Mutations in a minibinder against a DUF1285 domain-containing protein

The target was a DUF1285 domain-containing protein from Bdellovibrionota.

Target sequence: MADHPDSHPIFVDRETIRLTKEGVFLSDGDEITHGKTVAAFHRFLDRDGEGYFIRIGGDFKRIEVEDTARFVTGIAWKSETEPVELTLASGERENLDPSTIAFRPGRLTCRVGAKREEAKFLRQAYLELLMHALADENGYTLRLGGKTIALGKL

Starting binder: MKDDEEDLKILLNLLDDIKEEYEILEKRIEETKDEEDKEKMKKIKEFLWILFQWIKKIIVRMKEEMEQ

Modelled complex:
Amino acid sequence: MADHPDSHPIFVDRETIRLTKEGVFLSDGDEITHGKTVAAFHRFLDRDGEGYFIRIGGDFKRIEVEDTARFVTGIAWKSETEPVELTLASGERENLDPSTIAFRPGRLTCRVGAKREEAKFLRQAYLELLMHALADENGYTLRLGGKTIALGKL
Amino acid sequence: MKDDEEDLKILLNLLDDIKEEYEILEKRIEETKDEEDKEKMKKIKEFLWILFQWIKKIIVRMKEEMEQ
Repeated sequence: MADHPDSHPIFVDRETIRLTKEGVFLSDGDEITHGKTVAAFHRFLDRDGEGYFIRIGGDFKRIEVEDTARFVTGIAWKSETEPVELTLASGERENLDPSTIAFRPGRLTCRVGAKREEAKFLRQAYLELLMHALADENGYTLRLGGKTIALGKL
Repeated sequence: MKDDEEDLKILLNLLDDIKEEYEILEKRIEETKDEEDKEKMKKIKEFLWILFQWIKKIIVRMKEEMEQ
């Protein structure tokens, strides 16, 4: 296998990339802060049976993922009966599947994409969705596309 | 392919934005007095340069494959 003399740039071979539980990419421990780079890394992030990687144009880089690899950064709410549209850290959009919601205080996740990967709601998206919760004597509930999600008692 | 054209658009836009950020950092480094902050900005600049070279190489390869 001598087919890669120039196929491995220094970045691919040298940098250690870690995706934190807050959705931040670190390169050798330093935060990558360039917004379009971060969005591109989220967009080109994928996984196989061995773990996660960033793949762009035939090059790929294995990465470490602390918690989830997908993140919800925003939502669009229309009504209790219409789908909630998610905005992911990649910039991609899709409808929330309410059947995939998992909730505990401080952690809200769902499943996204063709591979149905776990996506964690970041703080703003978490609060934006929870502002639509209704209180009653049994606690808070959230109605999404005709489904009811119990969030817990006061 | 259709996905390749969209990816190429994204990468071209990314490359331009990396170049702009690199140039902004060069100016900020000259203006920064705190040596610790300056060193952090230099590390970011070096990262962007390495990334720029990697993305540029990918773009060249993709354009050659699309012309095949």

All structures and all changes in binding described here were computed, not measured.

Variant 1. Ile10Gln+Leu14Asp+Ile55Trp. Binder Ile10 had packed against target Arg43 and Phe44, and Leu14 against target Lys36 and Thr37, while Ile55 had grazed target Ile56. These mutations would probably compromise binding severely. No reliable complex emerged, perhaps because two hydrophobic contacts on the binder's first helix had turned polar.

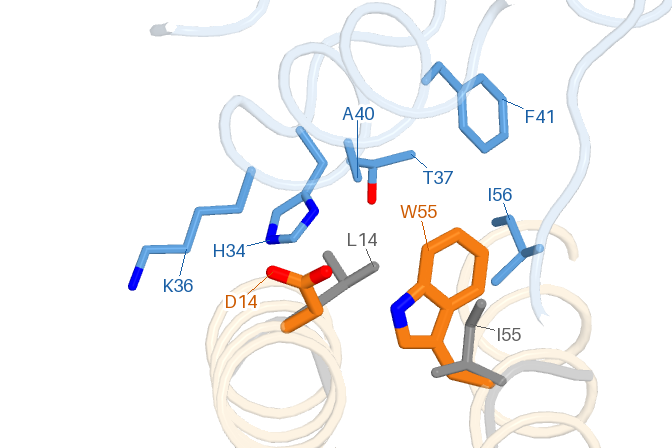
Leu14Asp and Ile55Trp laid onto the earlier pose near target Lys36, Thr37 and Ile56, with old side chains gray, new ones orange and target residues blue. The close-ups each come from a single predicted structure, whose polar contacts are dashed; the text goes by what most predictions agree on, which may be fewer bonds.

Variant 2. Leu11Phe+Leu14Lys+Lys57Phe. Binder Leu11 had rested on target Phe44 and Ile56, Leu14 on target Lys36 and Thr37, and Lys57 had brushed target Asp6. The modelled variant seemed a far weaker binder. Its placement was uncertain; a positive charge beside target Lys36 may have contributed.

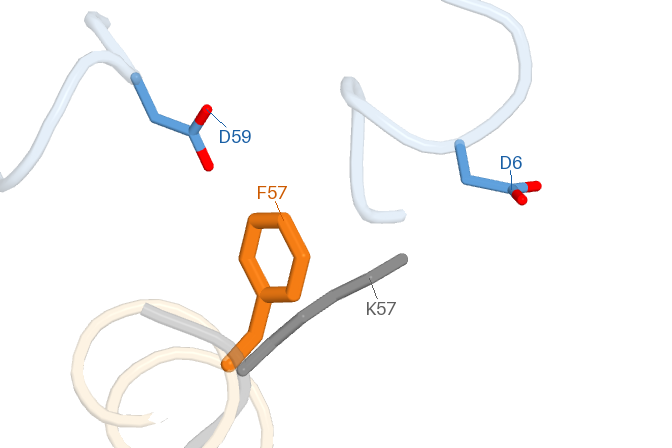
Lys57Phe laid onto the earlier pose, with target Asp6 and Asp59.

Variant 3. Glu6Pro+Phe47Thr. Binder Glu6 had formed a salt bridge with target Arg43, and Phe47, on the second helix, had covered target Phe11, Ser27 and Ile32. Predicted affinity came out far behind the starting design. The binder shifted, the bridge vanished and Thr47 made only glancing contacts. Threonine was probably too small, and proline may have disturbed the first helix.

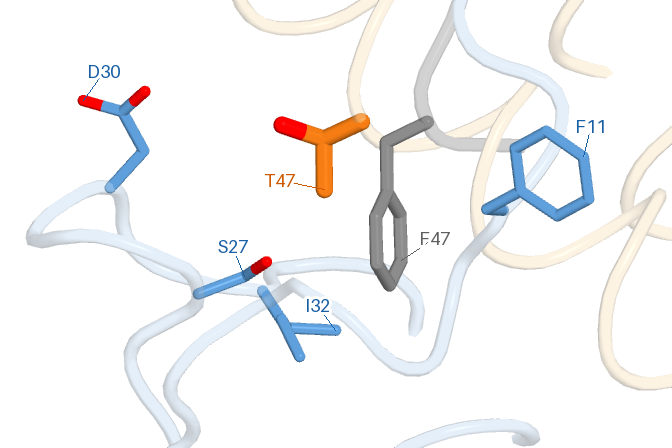
Phe47Thr with target Phe11, Ser27, Asp30 and Ile32.

Variant 4. Ile10Phe+Leu51Phe. Binder Ile10 had touched target Arg43 and Phe44, and Leu51 target Thr37 and Phe41. The binder was predicted to bind more tightly, and this became the best design so far. Phe10 additionally reached target Lys36, Ala39 and Ala40, and Phe51 added target Phe11. The broader aromatic packing probably outweighed contacts lost at binder Leu14 and Asp17, though neither mutation was tested alone.

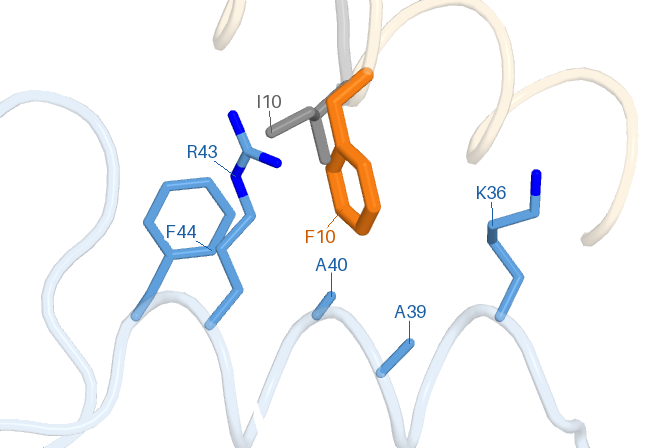
Ile10Phe with target Lys36, Ala39, Ala40, Arg43 and Phe44.

Variant 5. Asp17Glu+Phe47Lys. Binder Asp17 had a backbone hydrogen bond with target His34 and a salt bridge with target Lys36; Phe47 had spanned target Phe11, Ser27, Ile32, Thr37 and Phe41. Predicted binding deteriorated. Glu17 kept the bridge but lost the hydrogen bond. Lys47 paired with target Glu15 and Asp28, yet these exposed salt bridges apparently could not replace the ring's packing.

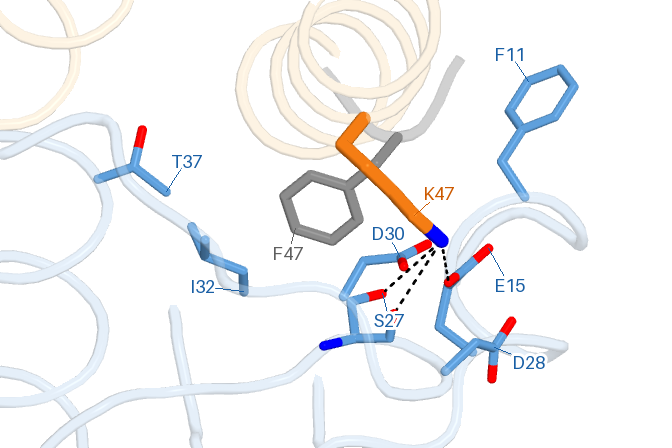
Phe47Lys with target Phe11, Glu15, Ser27, Asp28, Asp30 and Ile32.

Variant 6. Leu11Tyr+Arg61Pro. Binder Leu11 had lain against target Phe44 and Ile56, and Arg61 had paired with target Asp59. Binding would probably be greatly impaired. Tyr11 kept its packing and hydrogen-bonded to the backbone of target Gly57, but Pro61 made no lasting contact, and binder Asp7, Phe10 and Asp17 each lost one. Tyrosine's bulk or proline's strain on the helix could have been responsible.

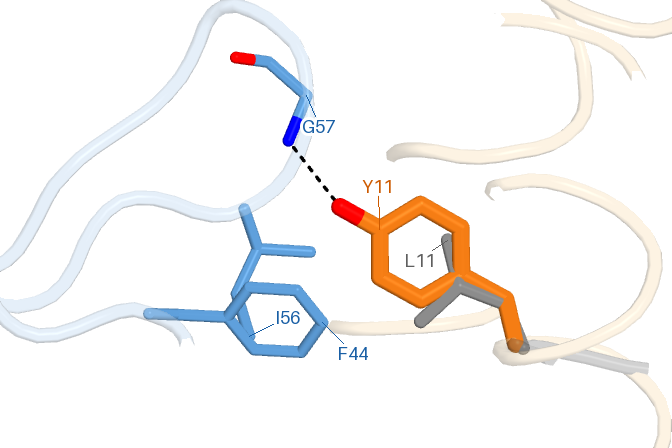
Leu11Tyr with target Phe44, Ile56 and Gly57, the old binder laid onto the new pose.

Variant 7. Leu48Thr+Ile58Tyr. Binder Leu48 had contacted target His34, and Ile58 target Ile56. In the model, this seemed a much weaker binder, with no dependable pose. Tyrosine may have been too large beside target Ile56, while threonine offered target His34 less hydrophobic surface.

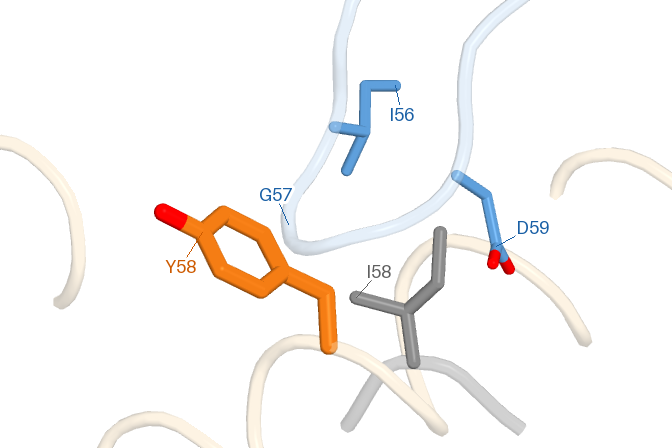
Ile58Tyr with target Ile56, Gly57 and Asp59.

Variant 8. Asn13Asp+Asp17Ser. Binder Asn13 had skimmed target Lys36, while Asp17 had paired with that lysine and made a backbone hydrogen bond with target His34. Computed affinity came out ahead of the best design so far, and both mutations were kept. Ser17 gave up the salt bridge but added a hydrogen bond to target His34, which may have suited a small polar group. Asp13 stayed marginal, and binder Trp54 gained contact with target Pro9.

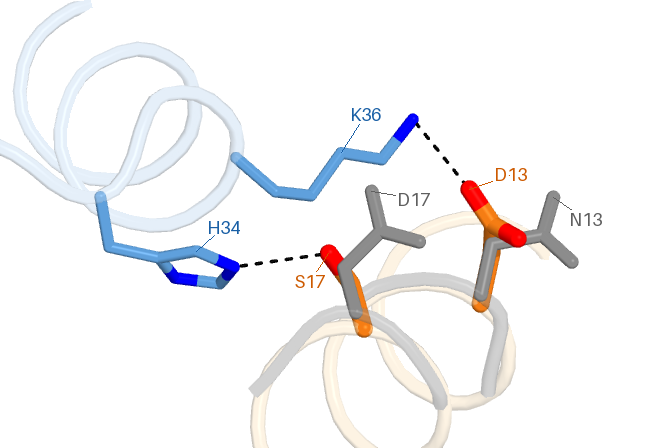
Asp17Ser and Asn13Asp with target His34 and Lys36.

Variant 9. Leu11Thr+Ile18Val+Met41Leu. Binder Leu11 had packed against target Phe44 and Ile56, and Ile18 against target His34; Met41 had no regular partner. The modelled binder appeared to bind less tightly. Thr11 and Val18 scarcely reached the target, so shortening both together may have loosened the first helix's fit.

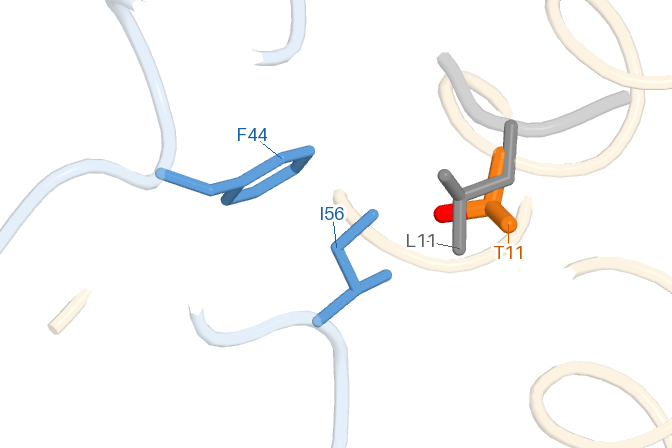
Leu11Thr with target Phe44 and Ile56.

Variant 10. Lys2Arg+Leu14Phe+Ile58Met. Binder Lys2 had no persistent contact, Leu14 had leaned on target Lys36, and Ile58 on target Ile56. Predicted binding deteriorated sharply, and no trustworthy complex formed. The ring at binder position 14 or the longer chain at 58 may have crowded the interface.

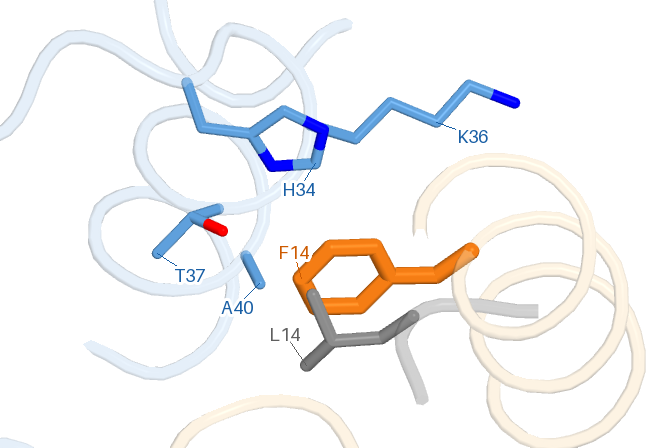
Leu14Phe with target His34, Lys36, Thr37 and Ala40.

Variant 11. Leu11Lys+Phe47Met. Binder Leu11 had met target Phe44 and Ile56, and Phe47 the patch around target Phe11 and Ile32. The pair would probably weaken binding greatly. Lys11 hardly engaged its hydrophobic neighbors, and Met47 retained only target Phe11 and Ile32. A charge seemed ill suited to the first site, and a flexible chain too narrow for the second.

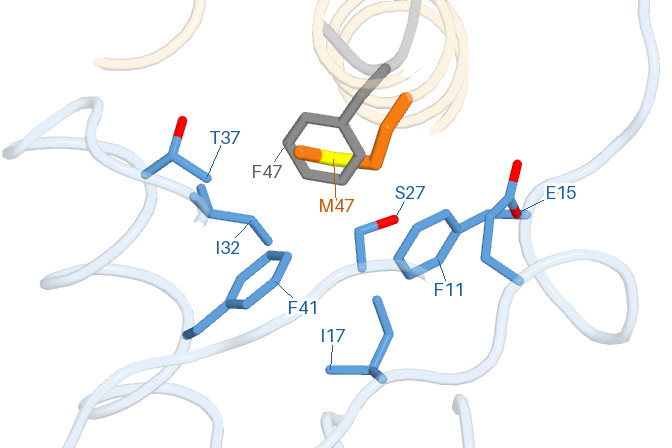
Phe47Met with target Phe11, Ser27, Ile32, Thr37 and Phe41.

Variant 12. Lys2Glu+Phe10His+Phe47Leu. Binder Lys2 had been free of the target, Phe10 had covered target Ala39, Ala40, Arg43 and Phe44, and Phe47 the target's Phe11 patch. The modelled variant seemed a far poorer binder. Its pose moved, His10 only grazed target Arg43, and Leu47 held just target Ser27 and Ile32. Losing two broad hydrophobic rings was the likely cause.

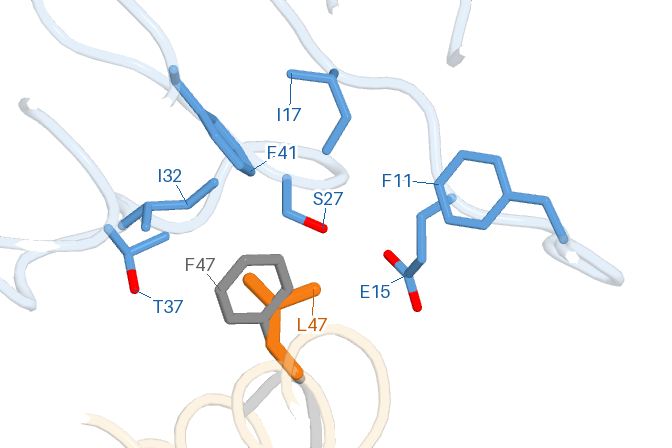
Phe47Leu with target Phe11, Ser27, Ile32, Thr37 and Phe41.

Variant 13. Lys43Glu+Ile50Leu+Ile58Ala. Binder Lys43 had brushed target Asp30, Ile50 had packed against target Phe11, and Ile58 against target Ile56. Predicted affinity came out ahead, making this the best design so far. Leu50 added target Ile10, and Ala58 still touched target Ile56. Alanine perhaps let the helix settle closer, since binder Phe51 now reached target Ile56 and Trp54 hydrogen-bonded to that residue's backbone instead of target Asp59. Glu43, near the like charge of target Asp30, offered no evident benefit.

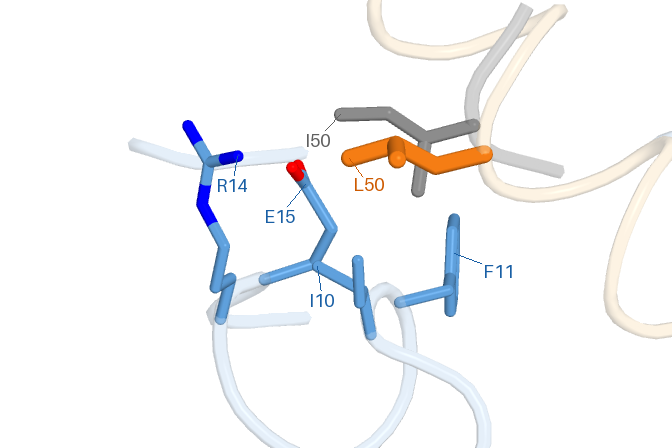
Ile50Leu with target Ile10, Phe11, Arg14 and Glu15.

Variant 14. Leu11Thr+Glu43Arg+Arg61Tyr. Binder Leu11 had contacted target Phe44 and Ile56, Glu43 had faced target Asp30, and Arg61 had skimmed target Gly58. The binder was predicted to bind about as tightly, and the mutations were not kept. Arg43 formed a salt bridge with target Asp30, and Tyr61 lay on target Gly57 and Gly58. These gains may have offset the thinner packing of Thr11.

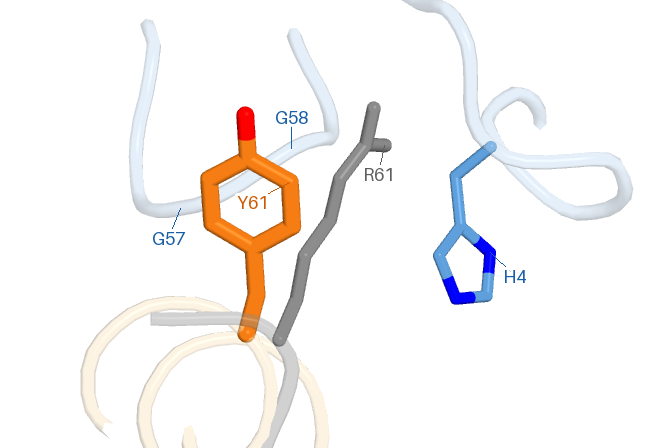
Arg61Tyr with target His4, Gly57 and Gly58.

Variant 15. Leu50Asn+Phe51Lys. Binder Leu50 had touched target Ile10 and Phe11, and Phe51 target Phe11, Thr37, Phe41 and Ile56. Computed binding declined. Asn50 lost steady contact, while Lys51 paired with target Glu15 and packed only against target Phe41. Binder Phe47 also left target Phe11, and uncovering that hydrophobic residue probably cost more than the salt bridge returned.

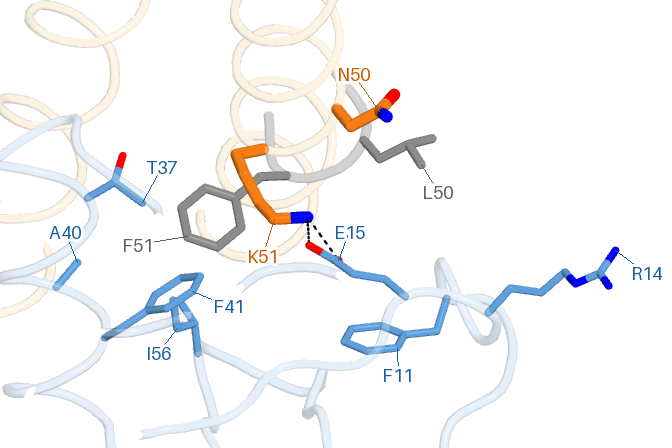
Phe51Lys and Leu50Asn with target Phe11, Glu15, Thr37, Phe41 and Ile56.

Variant 16. Asp16Glu+Arg61Tyr. Binder Asp16 had no stable partner, and Arg61 had only grazed target Gly58. Binding would probably be about unchanged, so the best design so far stood. Glu16 stayed clear of the target, and Tyr61 again covered target Gly57 and Gly58. That peripheral contact seemed worth little, which left Arg43 the likelier compensation in variant 14.

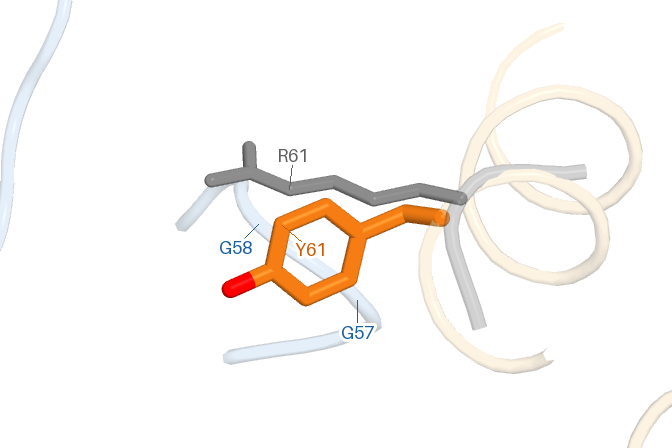
Arg61Tyr with target Gly57 and Gly58.

Variant 17. Leu14Ile+Glu21Asp+Phe47Leu. Binder Leu14 had rested on target Lys36, Glu21 on target His34, and Phe47 on target Phe11, Glu15, Ser27, Ile32 and Thr37. The modelled variant seemed a far weaker binder and found no reliable position. Though the mutations looked conservative, losing the ring, reshaping residue 14 or shortening residue 21 could each have spoiled the fit.

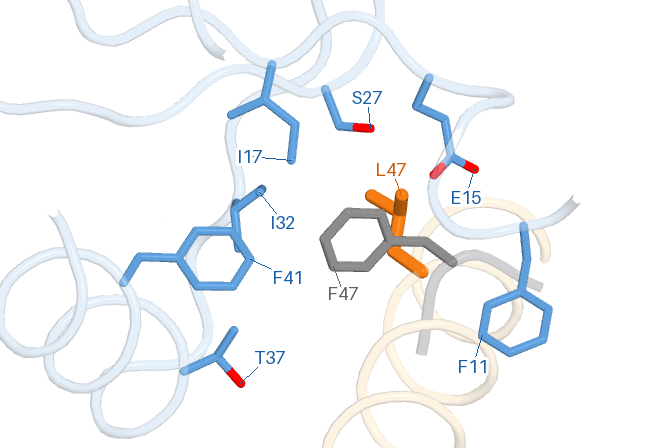
Phe47Leu with target Phe11, Glu15, Ser27, Ile32 and Thr37.

Variant 18. Glu6Met+Phe51Met. Binder Glu6 had lightly touched target Arg43, and Phe51 had packed against target Phe11, Thr37, Phe41 and Ile56. Predicted affinity fell behind the best design so far. Met6 remained marginal, and Met51 no longer reached target Ile56, suggesting that the ring filled this site better.

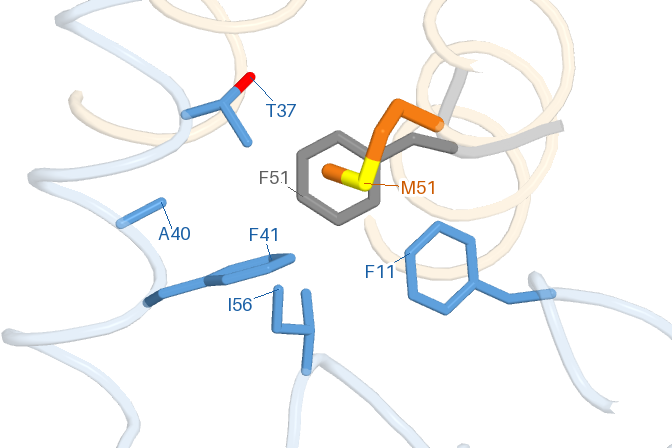
Phe51Met with target Phe11, Thr37, Phe41 and Ile56.

The best design overall was variant 13, carrying Ile10Phe+Asn13Asp+Asp17Ser+Lys43Glu+Ile50Leu+Leu51Phe+Ile58Ala. It was predicted to bind far better than the starting binder, with a confidently modelled interface.

Final binder: MKDDEEDLKFLLDLLDSIKEEYEILEKRIEETKDEEDKEKMKEIKEFLWLFFQWIKKAIVRMKEEMEQ

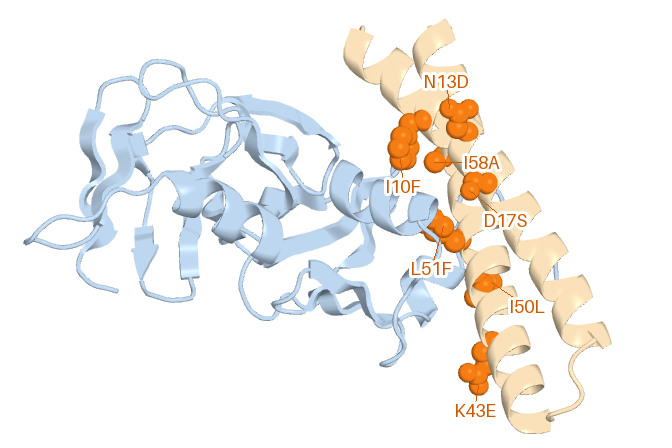
The whole final complex, with the target pale blue, the binder pale orange and side chains that differ from the start as orange spheres.

The predictions favored broad hydrophobic packing from both binder helices, although mutations always came in groups and individual effects remained inferences. Phenylalanine suited binder position 10, over target Ala39 to Phe44, and positions 47 and 51, around target Phe11 and Thr37. Binder Trp54, never mutated, packed widely around target Phe11 and Ile56. Leucine suited binder positions 11, 14 and 50, alanine suited 58 beside target Ile56, and serine suited 17 beside target His34. Binder Asp7 and Glu46 supplied flanking salt bridges to target Arg43 and Arg14, while positions 16 and 61 tolerated glutamate and tyrosine, respectively.

The predictions disfavored every variant that replaced binder Leu14 or Phe47, put tyrosine or methionine at 58, or introduced proline into a helix. They also argued against trading the aromatic packing around target Phe11 for salt bridges.